Target, a ribosomal protein/NADH dehydrogenase domain-containing protein from Malassezia: MSSVLSKAFPAVVKEIRLHLSPTGTGSAGARKFLETNYKTIKQNNPNLPFLVREAEKTPARLIMRMERGAERDVDINALEPRAIEKKIAELLK

Starting design, a 77-residue minibinder: SLEELEKIAEEASKLPPEEAAKRLVEMVKEARDYEERLIVYIGMGELKKRIGKDEFMKLAKEAGMDERLIAVVLESQ

Predicted starting complex, target first:
């Protein structure tokens, strides 16, 4: 199955925010996910705000803002990078 | 530009080890956001590959890097 990251996200997605800890073990997968995929995501979505917010003790969380201010979010704390990708694909359905 | 930062970090990672660690740690401290810090961490990973984990830890500590952030760089593969 092709990666959800290999093409632009649907136009209904207006912003992605990712919260993580700079040092917390629960964010290790999120940090690795970004290390592996950030450039590809920005290349495929050059005008989509993709905001990474750090806080020392925050659990990892991903938030998608959609049309008309609607938001979808998912807990990605302690998830490995592939599981994070799967959660993103689920949010896009 | 992030492309310029990426090139600078890569070249810094090739400096003599003590100088490389000092430059890369300064760059982490000066980074404005996660994107810039991620790029510098990648350069630190290259230095780690070149001089080994123990020497990297020693030099990064001497250059003033937070030990918890050193651990984050060490987990990167």

The site on the target takes in a helical face (Ala28, Arg31, Lys32, Leu34, Glu35, Tyr38, Lys39), strand residues (Leu20, Phe50, Leu51, Val52, Glu54) and loop residues (Pro22, Thr23, Glu56). The binder starts out meeting it through its third and fifth helices and its tail. All structures and outcomes here are computed predictions, and real binding may differ. Each candidate mutates the parent sequence, meaning the best design so far.

In the model, does mutating the binder's valine 72 to phenylalanine tighten or loosen the complex? Val72, in helix 5, rests against the target's Thr23 and Arg31. The mutation loosens the predicted complex greatly, and no reliable pose emerges. The ring is probably too bulky for the space that valine fills.

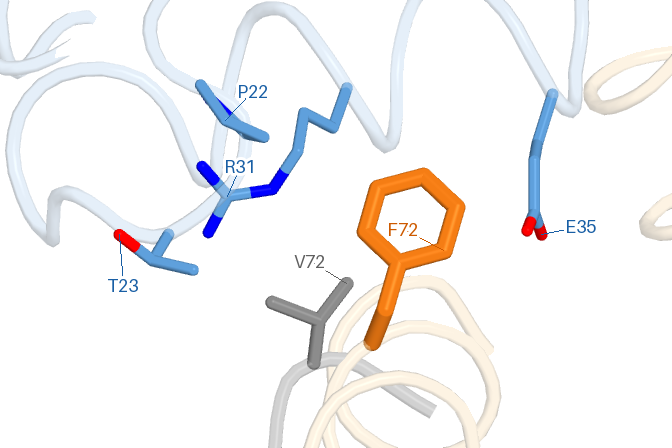
Valine 72 to phenylalanine near the target's Thr23 and Arg31, with the old side chain gray, the new one orange and target residues blue. Each close-up shows one of several predicted models, with close polar atoms joined by dashes; only those that persist from model to model count as bonds in the text.

Does tyrosine 34 to phenylalanine hurt predicted binding? The binder's Tyr34, in helix 3, lies against the target's Leu34, Val52 and Glu54. No, binding is essentially unchanged in the model, and the parent sequence stays. Phenylalanine keeps those contacts and also touches the target's Leu20 and Arg31, which suggests that the hydroxyl is dispensable on this largely nonpolar patch.

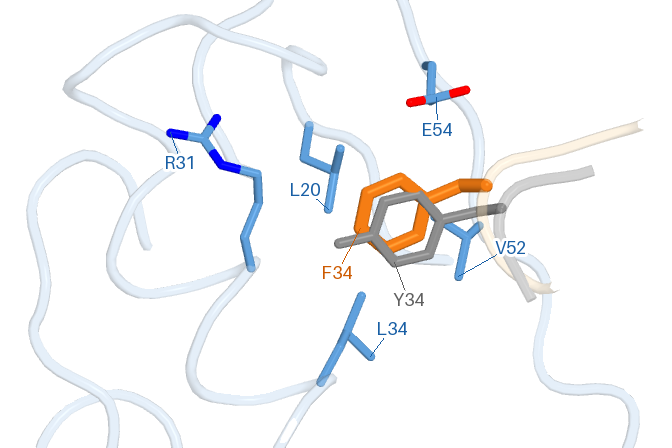
Tyrosine 34 to phenylalanine, with the target's Leu20, Arg31, Leu34, Val52 and Glu54.

How is valine 72 to glutamine, at the contact with the target's Thr23 and Arg31, expected to compare with the parent sequence? Binding is likely impaired, and the model cannot place the binder with confidence. Glutamine is longer than valine, and its polar amide may be poorly satisfied in a close contact.

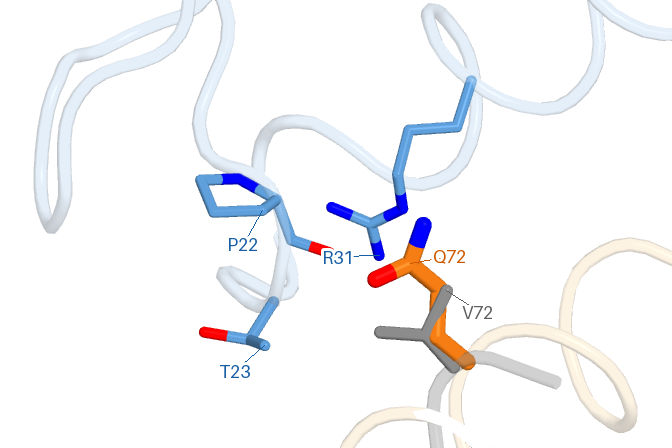
Valine 72 to glutamine, with the target's Pro22, Thr23 and Arg31.

What does tyrosine 34 to asparagine do to the interaction, given that the binder's ring covers the target's Leu34, Val52 and Glu54? It loosens the modelled interaction sharply, leaving no trustworthy pose. A short, polar side chain presumably cannot cover the leucine and valine as an aromatic ring does.

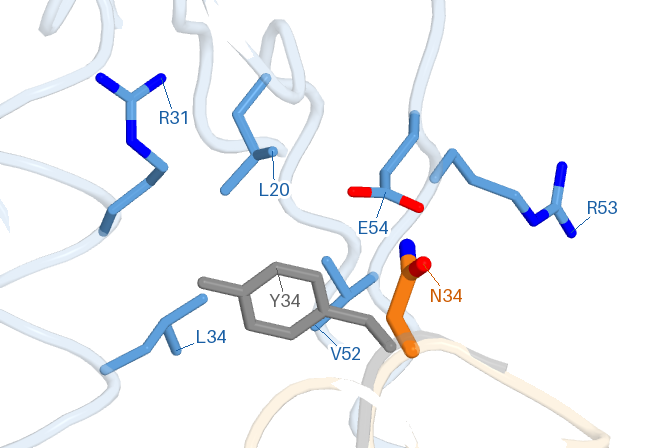
Tyrosine 34 to asparagine, laid onto the parent's pose, with the target's Leu20, Leu34, Val52 and Glu54.

What does arginine 37 to tyrosine do to binding? The binder's Arg37, in helix 3, forms a salt bridge with the target's Glu54. Predicted binding is much weaker, and the binder's position becomes uncertain. Tyrosine has no positive charge to offer the glutamate, which is the likely cost.

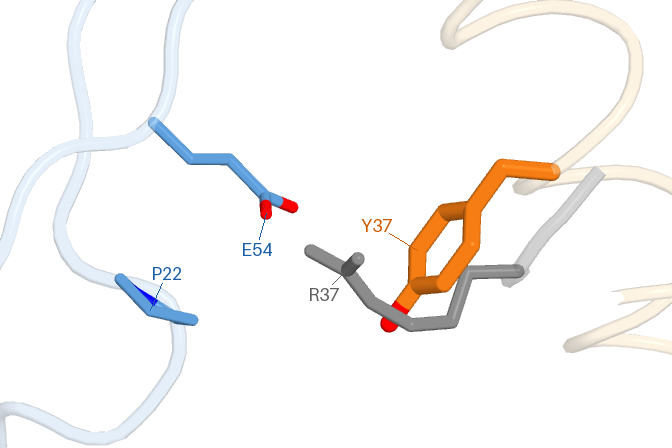
Arginine 37 to tyrosine, with the target's Pro22 and Glu54.

Does valine 72 to alanine, trimming the side chain that meets the target's Thr23 and Arg31, make the association less stable? No, predicted stability is about the same, and the parent sequence keeps its valine. Alanine touches only Thr23, while the binder's Glu75 gains contact with the target's Ala28, and its Ser76 with the target's Arg31 and Lys32. A smaller nonpolar residue seems acceptable, perhaps because the tail settles closer and compensates.

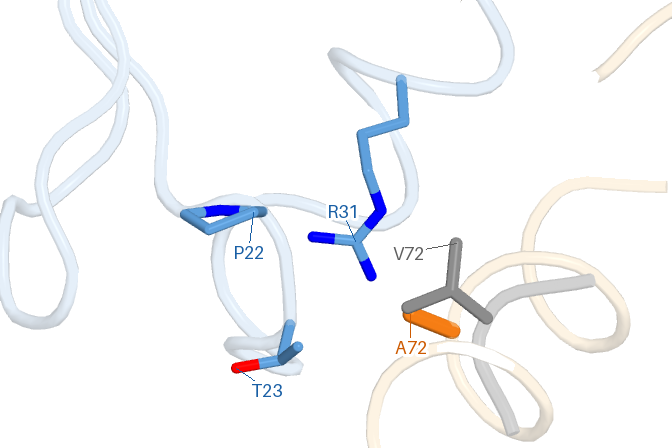
Valine 72 to alanine, with the target's Pro22, Thr23 and Arg31.

Does arginine 37 to glutamate, reversing the charge paired with the target's Glu54, tighten or loosen the modelled complex? It loosens the complex drastically, and no dependable arrangement is found. Two acids would now face each other. Since neutral tyrosine also fares very badly, losing the salt bridge may be enough to explain it, even without repulsion.

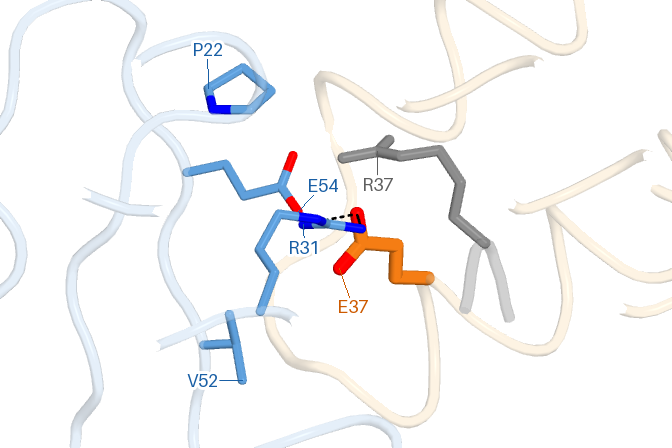
Arginine 37 to glutamate, with the target's Pro22, Arg31, Val52 and Glu54.

Does valine 72 to aspartate, beside the target's Thr23 and Arg31, hurt binding? Yes, it hurts predicted binding, and the pose is left in doubt. An acid near an arginine can look attractive, but stripping water from a carboxylate is costly, and this spot appears to prefer nonpolar contact.

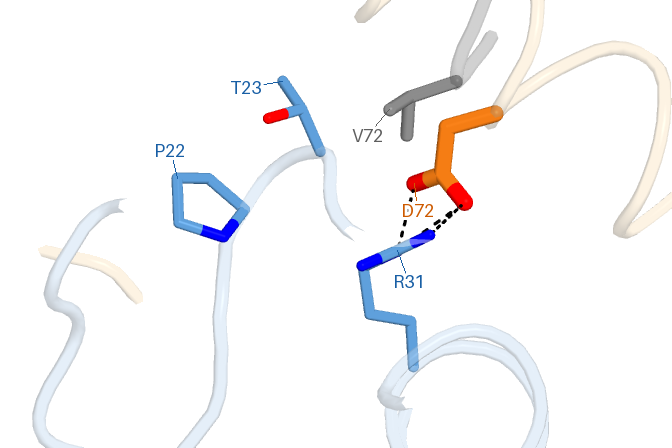
Valine 72 to aspartate, with the target's Pro22, Thr23 and Arg31.

What is the expected outcome of arginine 68 to valine? The binder's Arg68, in helix 5, leans on the target's Thr23 and forms a salt bridge with its Glu56. Binding is likely poorer than for the parent sequence, with no convincing placement of the binder. Valine probably lacks both the reach and the charge to engage this loop.

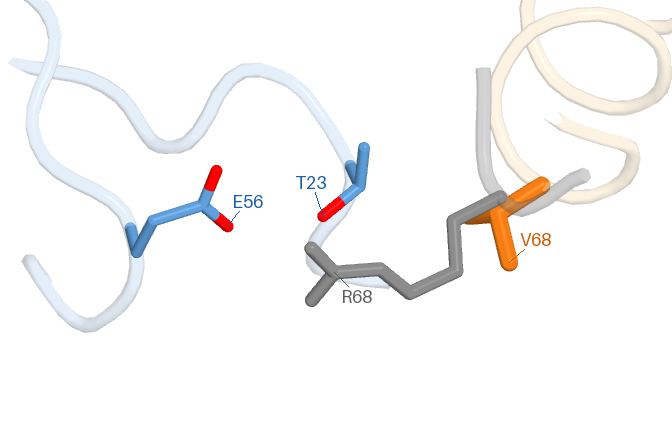
Arginine 68 to valine, with the target's Thr23 and Glu56.

What does leucine 38 to methionine do to the interaction? The binder's Leu38, in helix 3, sits against the target's Glu35 and Tyr38. The mutation tightens the predicted interaction, and this candidate becomes the parent sequence. Methionine keeps both contacts and reaches the target's Leu34 as well. The binder's Tyr34 also picks up the target's Leu20, and the binder's Glu35 meets the target's Val52. A flexible, unbranched side chain may let the helix seat more snugly.

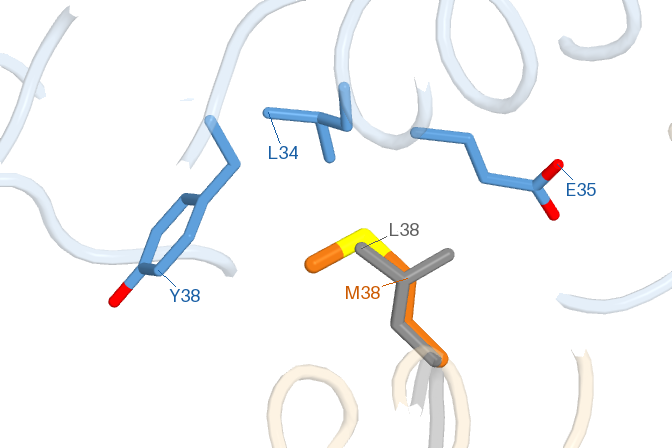
Leucine 38 to methionine, with the target's Leu34, Glu35 and Tyr38.

What does arginine 68 to tyrosine do to binding? In the new parent sequence, the binder's Arg68 touches the target's Thr23 but shows no steady salt bridge. The mutation weakens predicted binding severely, and the model settles on no firm pose. Size alone evidently does not replace arginine; a stiff, neutral ring may fit poorly by a loop that carries the target's Glu56.

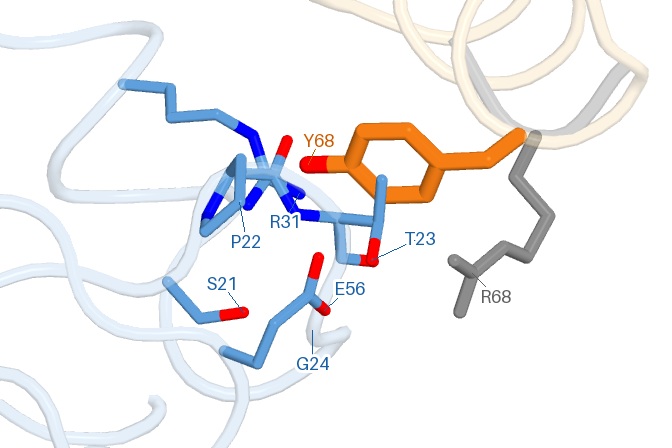
Arginine 68 to tyrosine, laid onto the parent's pose, with the target's Pro22, Thr23 and Glu56.

Does tyrosine 34 to glutamate make the association less stable? The binder's Tyr34 now contacts the target's Leu20, Leu34, Val52 and Glu54. Yes, the modelled association becomes far less stable, with no credible pose. The mutation removes the ring and would put a negative charge against nonpolar residues and another acid, all plausible penalties.

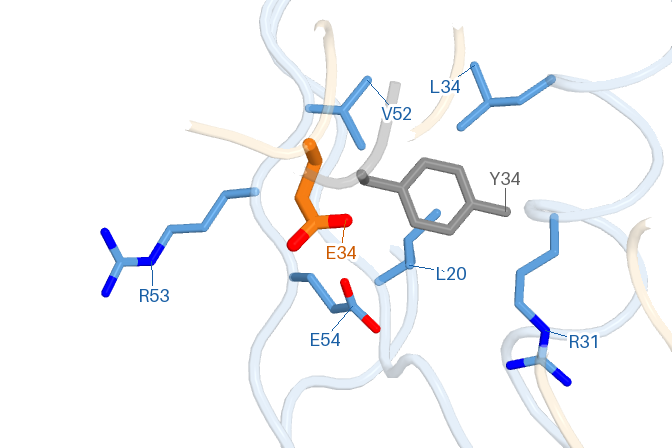
Tyrosine 34 to glutamate, with the target's Leu20, Leu34, Val52 and Glu54.

Does tyrosine 34 to isoleucine, on that same patch of the target, tighten or loosen the complex in the model? It loosens the complex greatly, and the binder cannot be placed reliably. Being hydrophobic is apparently not enough. Of the replacements here, only phenylalanine holds up, pointing to a need for the reach and flat face of an aromatic ring.

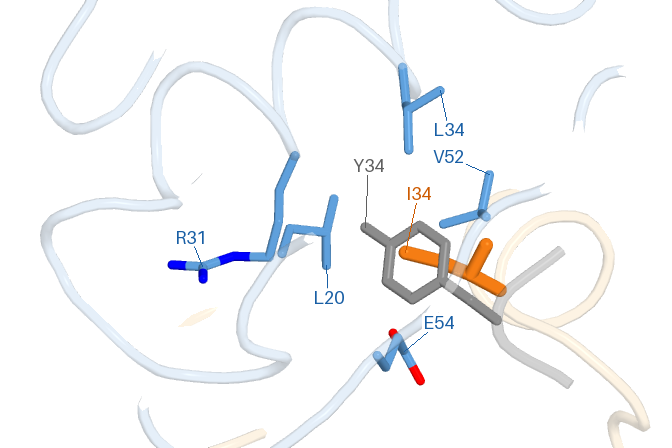
Tyrosine 34 to isoleucine, with the target's Leu20, Leu34, Val52 and Glu54.

Does valine 72 to serine hurt binding, where the binder's valine still meets the target's Thr23 and Arg31? Yes, predicted binding suffers badly, and the pose is unresolved. Alanine is tolerated in the starting design, so small size is an unlikely cause, and the polar hydroxyl is the suspect. The contacts do not explain why the loss is so large.

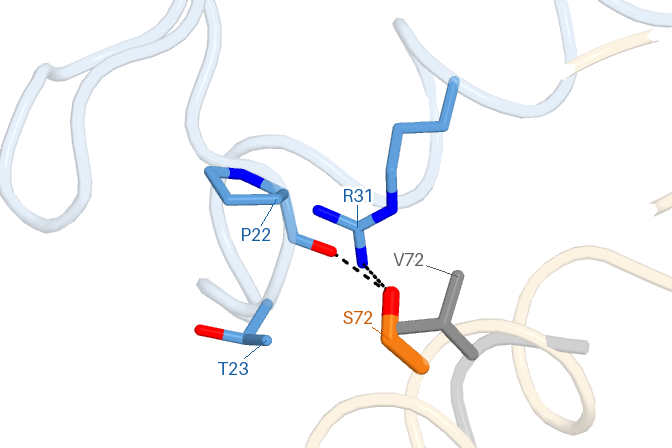
Valine 72 to serine, with the target's Pro22, Thr23 and Arg31.

How is serine 76 to tryptophan expected to compare with the parent sequence? Ser76, in the binder's tail, donates a hydrogen bond to the target's Glu35. Binding is likely impaired. Tryptophan lies against that glutamate without the hydrogen bond, and the glutamate also loses its contact with the binder's Met38 and a hydrogen bond from the binder's Gln77. The large ring seems to disturb its neighbours.

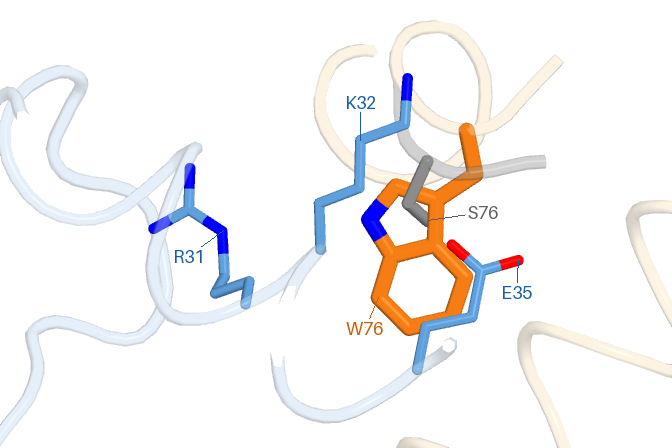
Serine 76 to tryptophan, with the target's Arg31, Lys32 and Glu35.

What does glycine 45 to arginine do to the interaction? The binder's Gly45, in helix 3, has no lasting contact with the target. The mutation tightens the predicted interaction greatly and is carried forward alongside Met38. Arginine forms a salt bridge with the target's Glu35, probably adding an anchor without sacrificing an existing contact. Replacing glycine may also steady the helix.

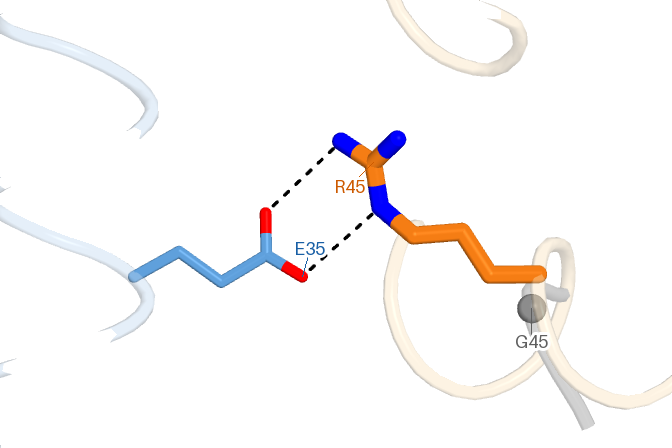
Glycine 45 to arginine, with the target's Glu35.

What does glutamate 75 to histidine do to binding? Glu75, in the binder's tail, makes a salt bridge with the target's Arg31. Modelled binding weakens sharply. Histidine finds no steady partner on the target, and the binder's Ile42 loses contact with the target's Glu35. The charge pair likely holds the tail in place and supports the packing nearby.

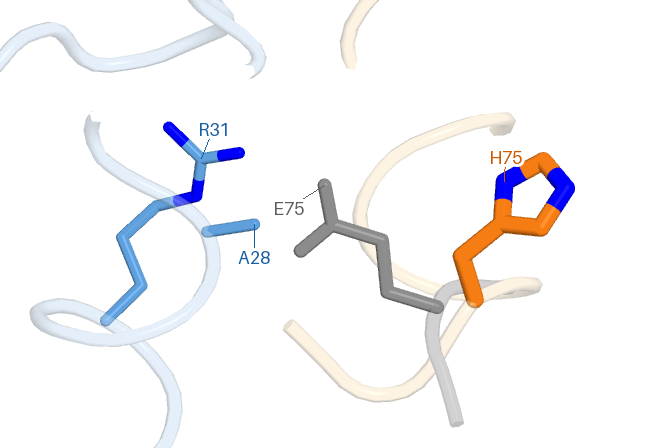
Glutamate 75 to histidine, with the target's Ala28 and Arg31.

Does glutamate 6 to tyrosine make the association less stable? In the current parent sequence, Glu6 of the binder's first helix forms a salt bridge with the target's Lys39. No, the predicted association becomes more stable, and Tyr6 joins the parent sequence. The ring lies against Lys39, and the binder's Glu35 gains a hydrogen bond to the backbone of the target's Val52, although the binder's Arg68 leaves the target's Thr23. An exposed salt bridge can be worth little, and a ring along the lysine's hydrocarbon chain may offer more.

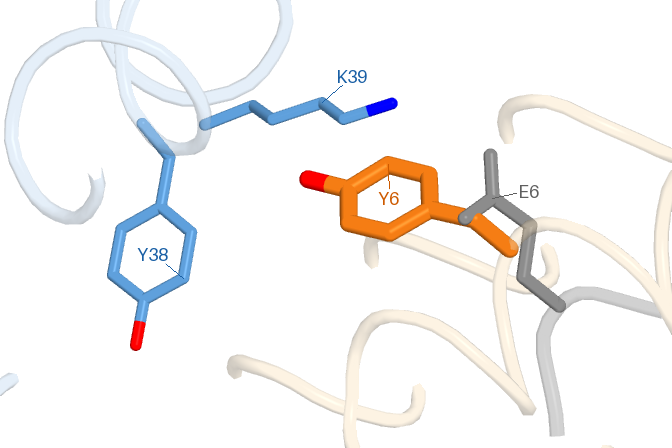
Glutamate 6 to tyrosine, with the target's Tyr38 and Lys39.

In the model, does arginine 68 to alanine tighten or loosen the complex? The binder's Arg68 is now paired with the target's Glu56 in a salt bridge. The mutation loosens the predicted complex and is not kept. Alanine only grazes the target's Thr23. With valine and tyrosine also faring worse, the position seems to need a long, positively charged side chain.

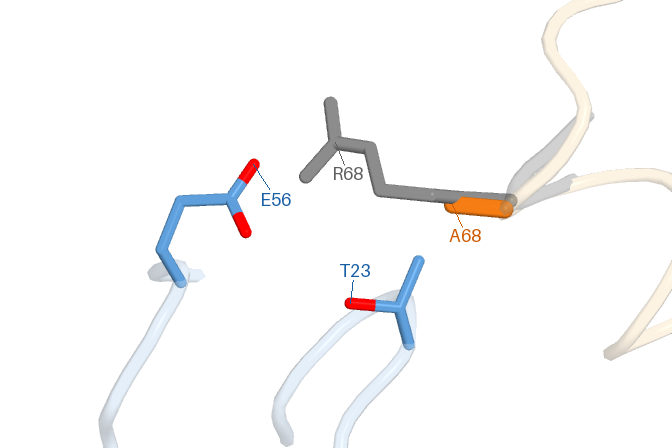
Arginine 68 to alanine, with the target's Thr23 and Glu56.

The best design overall carries leucine 38 to methionine, glycine 45 to arginine and glutamate 6 to tyrosine. It is predicted to bind far better than the starting design, with a confidently modelled interface.

Its sequence: SLEELYKIAEEASKLPPEEAAKRLVEMVKEARDYEERMIVYIGMRELKKRIGKDEFMKLAKEAGMDERLIAVVLESQ

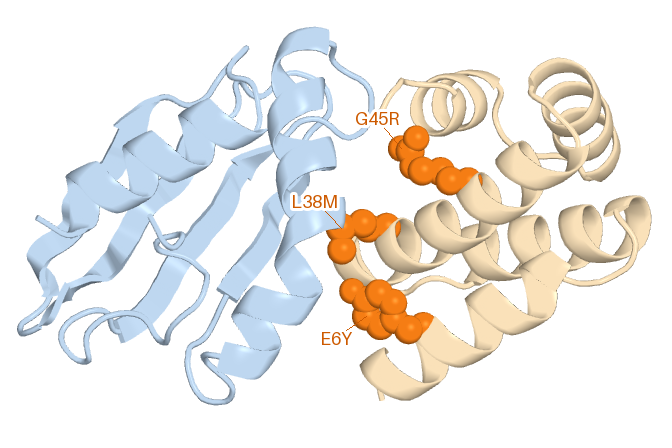
The final complex, with the target pale blue, the binder pale orange and the side chains that differ from the start as orange spheres.

What does this target want from a binder? The predictions favor a nonpolar center ringed by complementary charges. At the center, binder position 34 needs an aromatic ring over the target's Leu20, Leu34 and Val52, and methionine suits position 38 better than leucine, against the target's Leu34, Glu35 and Tyr38. Position 72 needs a small nonpolar residue, valine or alanine, by the target's Thr23.

Around these, the predictions favor arginines at binder positions 37, 45 and 68, facing the target's Glu54, Glu35 and Glu56 respectively, and glutamate at 75, facing the target's Arg31. At position 6, tyrosine against the target's Lys39 is preferred to glutamate, so not every salt bridge needs preserving. The changes to avoid, according to the model, are a nonaromatic residue at 34, a bulky or polar one at 72, tryptophan at 76, and loss of the charge at 37, 68 or 75.